The binder covered a patch of profilin where the N-terminal helix lies beside the C-terminal helix, a surface of aromatic and other nonpolar side chains with a few charged ones among them. The profilin came from Rhynchospora pubera, and the binder was a nanobody. Every structure and binding effect described here was predicted by computation, and nothing was measured.

Target sequence: MSWENYVQWSLIDPGLTSAAIVGHDGNLFAASQSFSYDKEEIQAILPGLEDPDTLMGKSISLGGTQYSIIKSDRAMVIGAAGSKGVCITKTTQAFIIGICDKPVGVGKCSAIVEKLANHLIEMGL

Starting nanobody: QLQLVESGGGLVQAGGSMRLSCAASRNVRYFLVGWHRQAPGKQRELVAKILLDSTKYADSVKGRFTISRDNTKNTVYLQMNSLKVEDTAVYYCAAFDPRRDREYWGQGTQVTVSS

Modelled complex:
Amino acid sequence: MSWENYVQWSLIDPGLTSAAIVGHDGNLFAASQSFSYDKEEIQAILPGLEDPDTLMGKSISLGGTQYSIIKSDRAMVIGAAGSKGVCITKTTQAFIIGICDKPVGVGKCSAIVEKLANHLIEMGL
Amino acid sequence: QLQLVESGGGLVQAGGSMRLSCAASRNVRYFLVGWHRQAPGKQRELVAKILLDSTKYADSVKGRFTISRDNTKNTVYLQMNSLKVEDTAVYYCAAFDPRRDREYWGQGTQVTVSS
């Protein structure tokens, strides 16, 4: 068992299309097989993830998809690209990135991501 | 350091029931905990796992086996019902500590299902 099992059981199996857990420096802890990790994309979004108010009215690129930011605060960063959504939240040591597609919307995506985030925060992660 | 100790294995007739216990040396509430098994000549396979309120089962045991935990006793259980000869294996408890990025294993307990 590994960090990949956390991604699979806590993020993908509940309904997300792809997901990753990355450190605050952008290093990959784990990702679903479906998640397209790109170091340049991750590094480019880190400043906004650390200061989410700065992302409002902007977009972020992940896996070659550009998501328009619809909510961005310290609780959650939410973006949309057609039927796809992205939800990102910060824990003590990581960012949890969840990507959804219909029938799963950003409401359920954010709930799934938040549940794992709360779990990790309780462990100091 | 986390220690895991399995108990409850043994010989049982097909159609019978058995409960395995995995006693952890400390609180594993937030750990990913699972039961694995290895039959002779086969690779070790996941049987069931639990993370918080979520459980998952291999297709071969779904509806017959139940994983549960008692966090007040630091113990994870595997209830095995309607046992089949093909359930014969050594059963291992494993726990993943995400803080240390480390997996811990018990010694295993033999389950033998006779016809």

Residues are numbered sequentially along each chain, not by an antibody scheme. At the start, the nanobody's CDR1 loop reached both helices through Tyr30 and Leu32. CDR2 lay against target Tyr6, Trp9, Asp13 and His119, while CDR3 covered the two ends of the target chain. Each mutant carried one or more swaps in the nanobody and was compared with its parent, the best design up to that point.

The first mutant, L52F, was predicted to strengthen binding. In CDR2, Leu52 had rested only on target His119, whereas phenylalanine also reached Tyr6 and Leu116. The larger ring probably filled the space between the helices better, outweighing the loss of a backbone hydrogen bond from binder Tyr30 to target His119. This mutant became the parent.

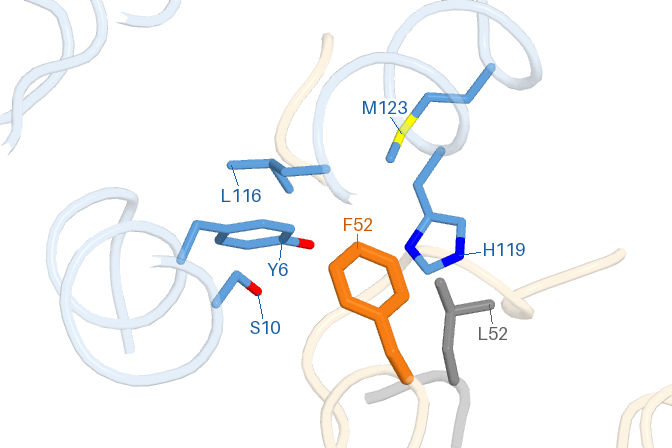
L52F is shown with the old side chain gray, the new one orange, and target residues, including Tyr6, Leu116 and His119, blue. In every panel, a dashed line is a polar contact in that particular model; the text counts only contacts that most of the models share.

F31Y/L51S/F52L ranked worse. Ser51 gained a hydrogen bond to target Ser10 but gave up leucine's packing against Tyr6, and binder position 52 lost that ring too. Tyr31 in CDR1 found no lasting contact. Undoing the first swap probably explained at least part of the decline.

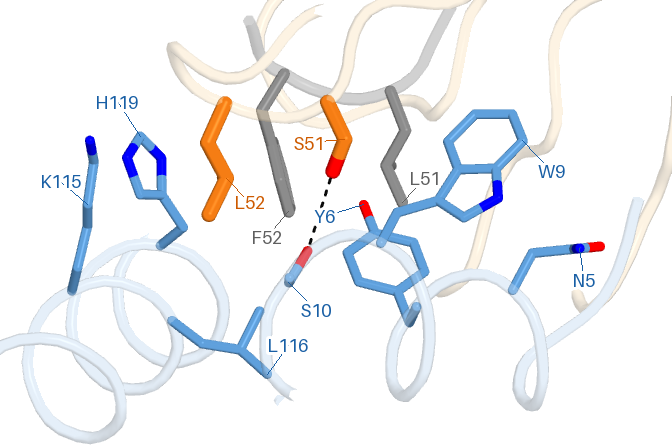
F52L and L51S appear beside target Tyr6, Trp9, Ser10 and His119.

With E103Y, predicted binding was weaker. Glu103 in CDR3 had lain against target Met1 and hydrogen-bonded to its backbone, whereas tyrosine packed and bonded with Ser2. Binder Phe96 also lost Met1, and binder Asp53 its salt bridge to target Lys115. Glutamate seemed better at holding the target's N-terminus.

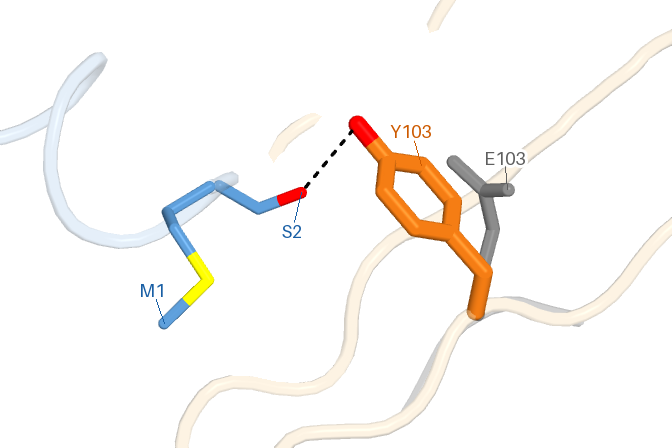
E103Y is drawn with target Met1 and Ser2.

Y30D/F52L/P98L was far less likely to bind, by the model. In the parent, Tyr30 had leaned on target His119, Glu122 and Met123, and Pro98 in CDR3 on Trp3, Tyr6, Met123 and Leu125. The mutant could not be placed reliably, so its contacts were unknown. Losing two aromatic rings, putting an acid near target Glu122 and loosening CDR3 could all have contributed.

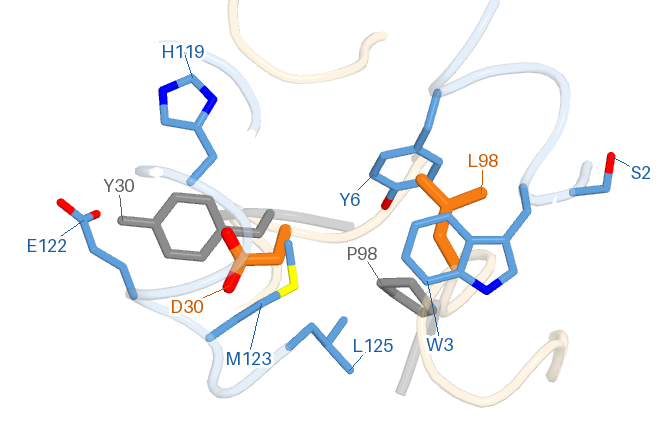
Y30D and P98L are overlaid on the parent's pose, near target Trp3, Tyr6, Glu122 and Met123.

Y30F left predicted binding about the same, and the parent was kept. Without its hydroxyl, the residue lost a hydrogen bond to target Glu122. It also left His119, but still lay against Glu122 and Met123. A new salt bridge from binder Arg29 to target Glu122 may have compensated.

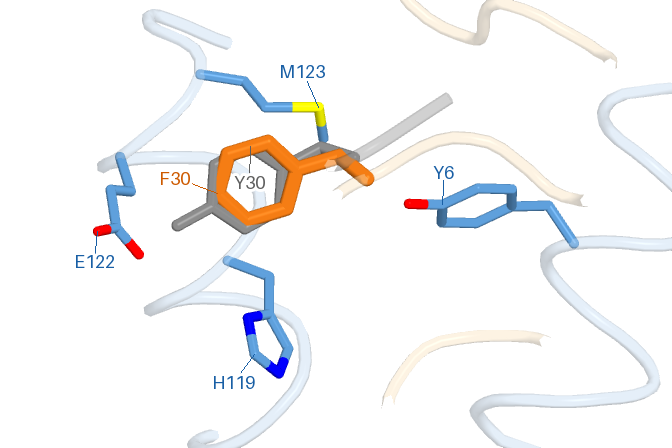
Y30F is seen with target Tyr6, His119, Glu122 and Met123.

The F96W mutant was expected to be a weaker binder. Either ring at this CDR3 position touched target Met1, Ser2, Trp3 and Tyr6, so the added bulk bought no new partner. Although binder Arg29 gained a salt bridge to target Glu122, binder Pro98 lost its backbone hydrogen bond to Trp3, suggesting that tryptophan nudged the loop aside.

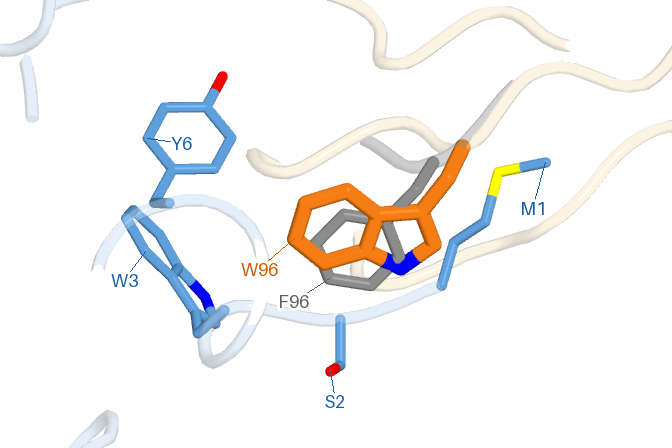
F96W is shown among target Met1, Ser2, Trp3 and Tyr6.

R29F/L32I/I50V was predicted to weaken binding. Ile32 kept leucine's packing partners but lost the backbone hydrogen bond to target Tyr6, perhaps because isoleucine branches closer to the main chain. Binder positions 29 and 50 had little contact before or after, and binder Asp53 lost its salt bridge to target Lys115. No single swap could be blamed.

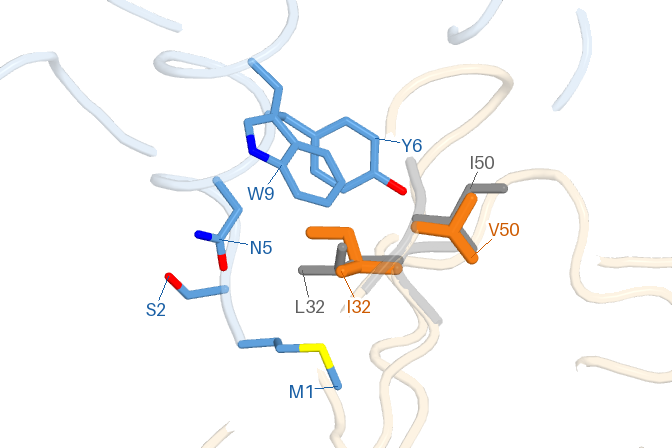
L32I and I50V appear with target Met1, Asn5, Tyr6 and Trp9.

S54R ranked about level with the parent and was not kept. Ser54 in CDR2 had only grazed target Trp9. Arginine reached target Pro14 but brought its positive charge near Lys115, so added packing and repulsion may have cancelled.

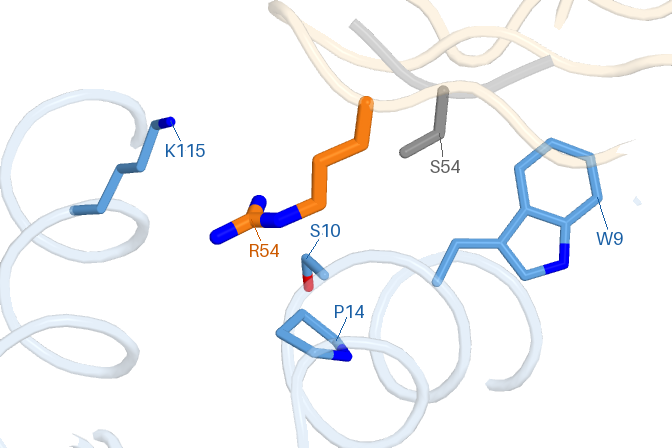
S54R is drawn near target Trp9, Pro14 and Lys115.

For V33M/F52L/D101S, predicted binding was weaker. Met33 in CDR1 brushed target Met1 and Trp9, and Ser101 in CDR3 made a hydrogen bond to Trp3, which aspartate had scarcely touched. Leu52, however, kept only target His119. The small gains apparently did not replace phenylalanine's reach to Tyr6 and Leu116.

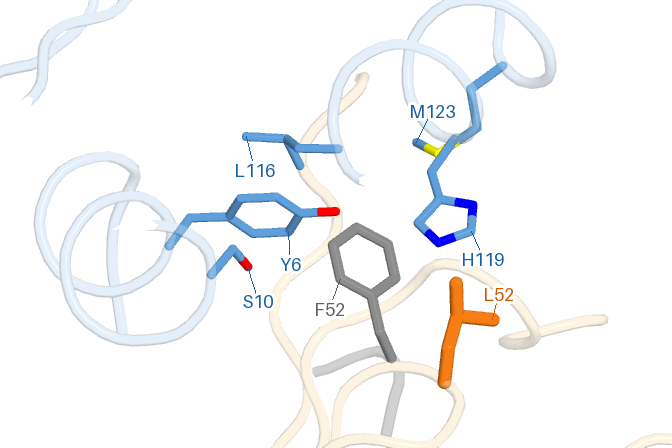
F52L is shown against target Tyr6, Leu116 and His119.

R29D/Y30D/P98L ranked far worse. The model found no dependable binding arrangement, even with binder Phe52 retained. Two new acids near target Glu122 might have been repelled, and leucine removed proline's restraint on CDR3. Because Y30D and P98L again came together, their effects could not be separated.

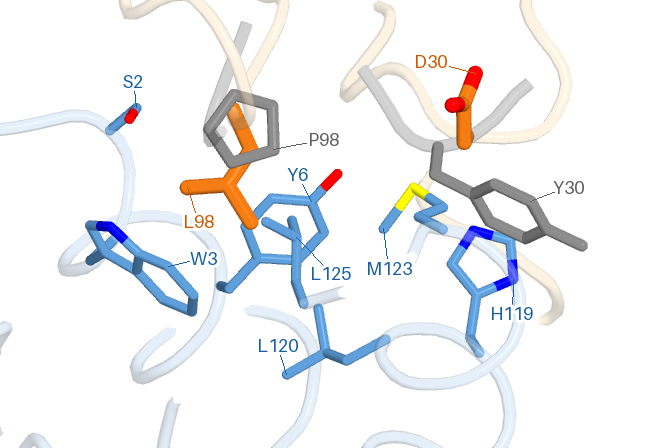
P98L and Y30D are seen with target Trp3, Tyr6, His119 and Met123.

R99K made no appreciable difference to predicted binding, so the parent stayed. Arg99 in CDR3 had rested on target Met123 and Leu125, and lysine kept only Leu125. Neither formed a salt bridge, which suggested that their carbon chains did the work.

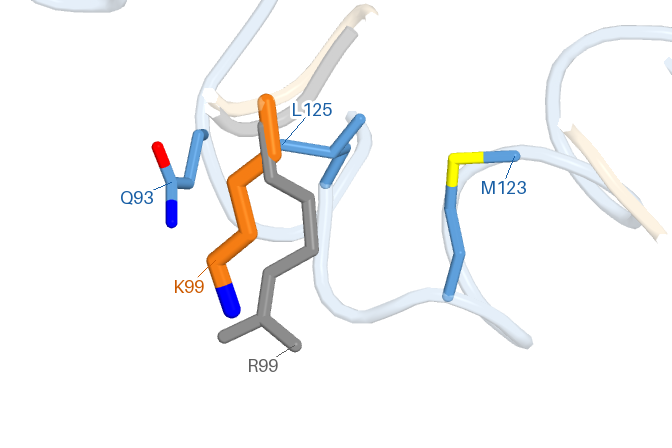
R99K appears beside target Gln93, Met123 and Leu125.

F31P/S54M/R99L was predicted to strengthen binding greatly. Pro31 settled against target Tyr6 and Met123, where phenylalanine had only skimmed Tyr6. Met54 turned a glancing contact with target Trp9 into packing, and Leu99 kept Leu125 while losing Met123. Elsewhere, binder Lys49 gained target Met1, while binder Tyr30 lost its hydrogen bonds to Tyr6 and Glu122 and its packing on the latter. A closer nonpolar fit, perhaps with a stiffer CDR1, plausibly outweighed those losses, though no swap was tested alone. All three were carried into the new parent.

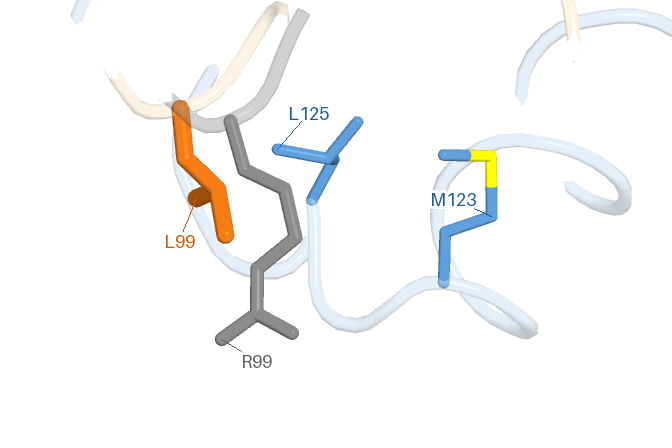
R99L is drawn with target Met123 and Leu125.

Against that parent, L32F/M54I/K56V was far less likely to bind, by the model. Leu32 had fitted against target Met1, Asn5 and Tyr6, while Met54 and Lys56 had covered Trp9, the lysine also pairing with target Asp13. The mutant's placement was too uncertain to read contacts from. Valine could not supply that salt bridge, and phenylalanine may have crowded the helix.

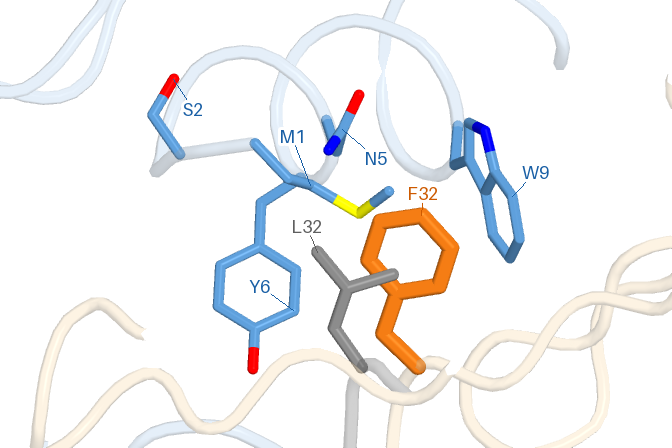
L32F is shown among target Met1, Asn5, Tyr6 and Trp9.

K49L/F52Y/F96H was expected to be a much weaker binder. Leu49 in CDR2 preserved lysine's contacts with target Met1 and Trp9, and Tyr52 kept phenylalanine's partners while adding Met123. The smaller, more polar His96 lost target Tyr6. That loss, or the cost of burying polar groups, might have mattered, but the contacts did not fully explain so large a drop.

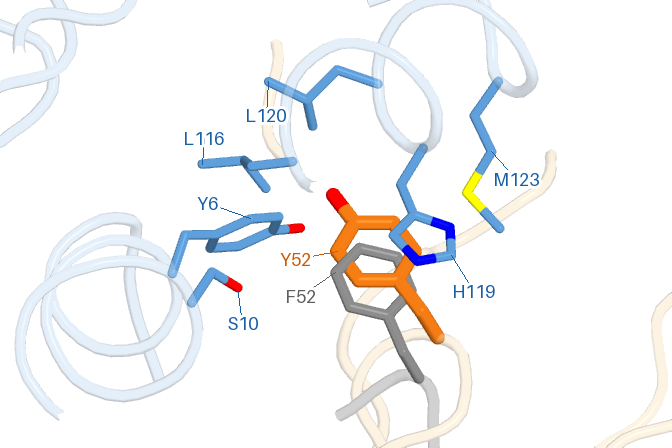
F52Y appears with target Tyr6, Leu116, His119 and Met123.

With P98I alone, predicted binding was far weaker. Isoleucine touched target Tyr6 as well as proline's partners Trp3 and Leu125, but the backbone hydrogen bond to Trp3 disappeared, and binder Phe96 came away from Tyr6. Proline probably held CDR3 in a shape that served both interactions, which would also fit the two mutants containing P98L.

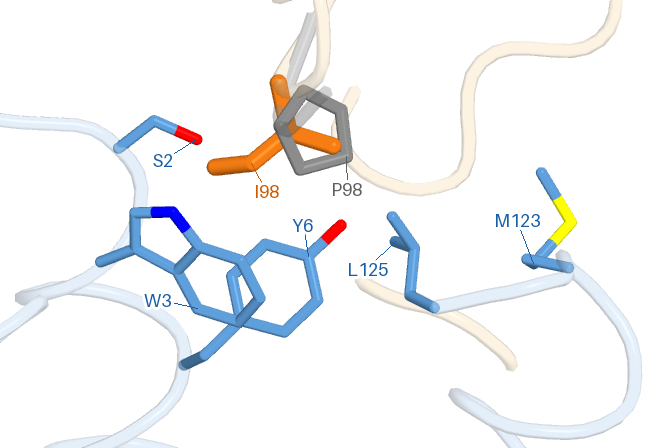
P98I is seen beside target Trp3, Tyr6 and Leu125.

G34R/L51M/L99I ranked far worse. Binder Gly34 had lain just within reach of target Met1, Leu51 against Tyr6 and Trp9, and Leu99 against Leu125. No trustworthy pose emerged for the mutant. Arginine may have found no room where glycine had been, although the other swaps could have contributed.

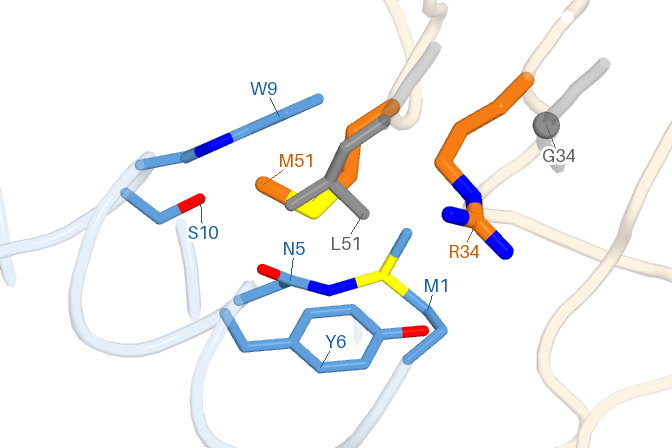
L51M and G34R are drawn near target Met1, Tyr6 and Trp9.

The best design overall was therefore the starting nanobody with F31P/L52F/S54M/R99L. Its predicted binding was far stronger than at the start, and its interface was modelled with confidence.

Final nanobody: QLQLVESGGGLVQAGGSMRLSCAASRNVRYPLVGWHRQAPGKQRELVAKILFDMTKYADSVKGRFTISRDNTKNTVYLQMNSLKVEDTAVYYCAAFDPLRDREYWGQGTQVTVSS

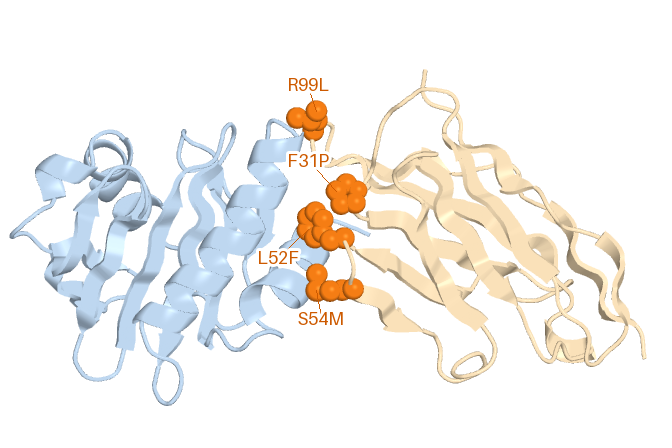
The final complex shows profilin in pale blue and the nanobody in pale orange, with the changed side chains as orange spheres.

Taken together, the predictions favored close nonpolar cover of target Trp3, Tyr6 and Trp9 and of the neighboring C-terminal helix. The clearest evidence came from single swaps in the binder. Position 52 preferred phenylalanine, which spanned both helices, and position 96 preferred phenylalanine to the larger tryptophan. Position 98 favored proline, with its backbone bond to target Trp3, and position 103 favored glutamate against target Met1.

Binder Pro31, Met54 and Leu99 were favored as a group, supplying nonpolar surface for target Tyr6 and Met123, for Trp9, and for Leu125, respectively. The binder's Leu32, Leu51, Lys49 and Lys56 completed the cover of the target's N-terminal region, with Lys56 adding a salt bridge to Asp13, though these four were only ever changed alongside others. Tyr30's hydroxyl appeared dispensable.

The predictions argued against shrinking binder position 52 back to leucine or replacing Pro98. Less certainly, they disfavored acids at 29 and 30, extra bulk at 32 or 34, and small or polar replacements at 51 and 96. On this surface, a new contact did not appear to repay the loss of CDR3's hydrogen bonds to the target's N-terminus.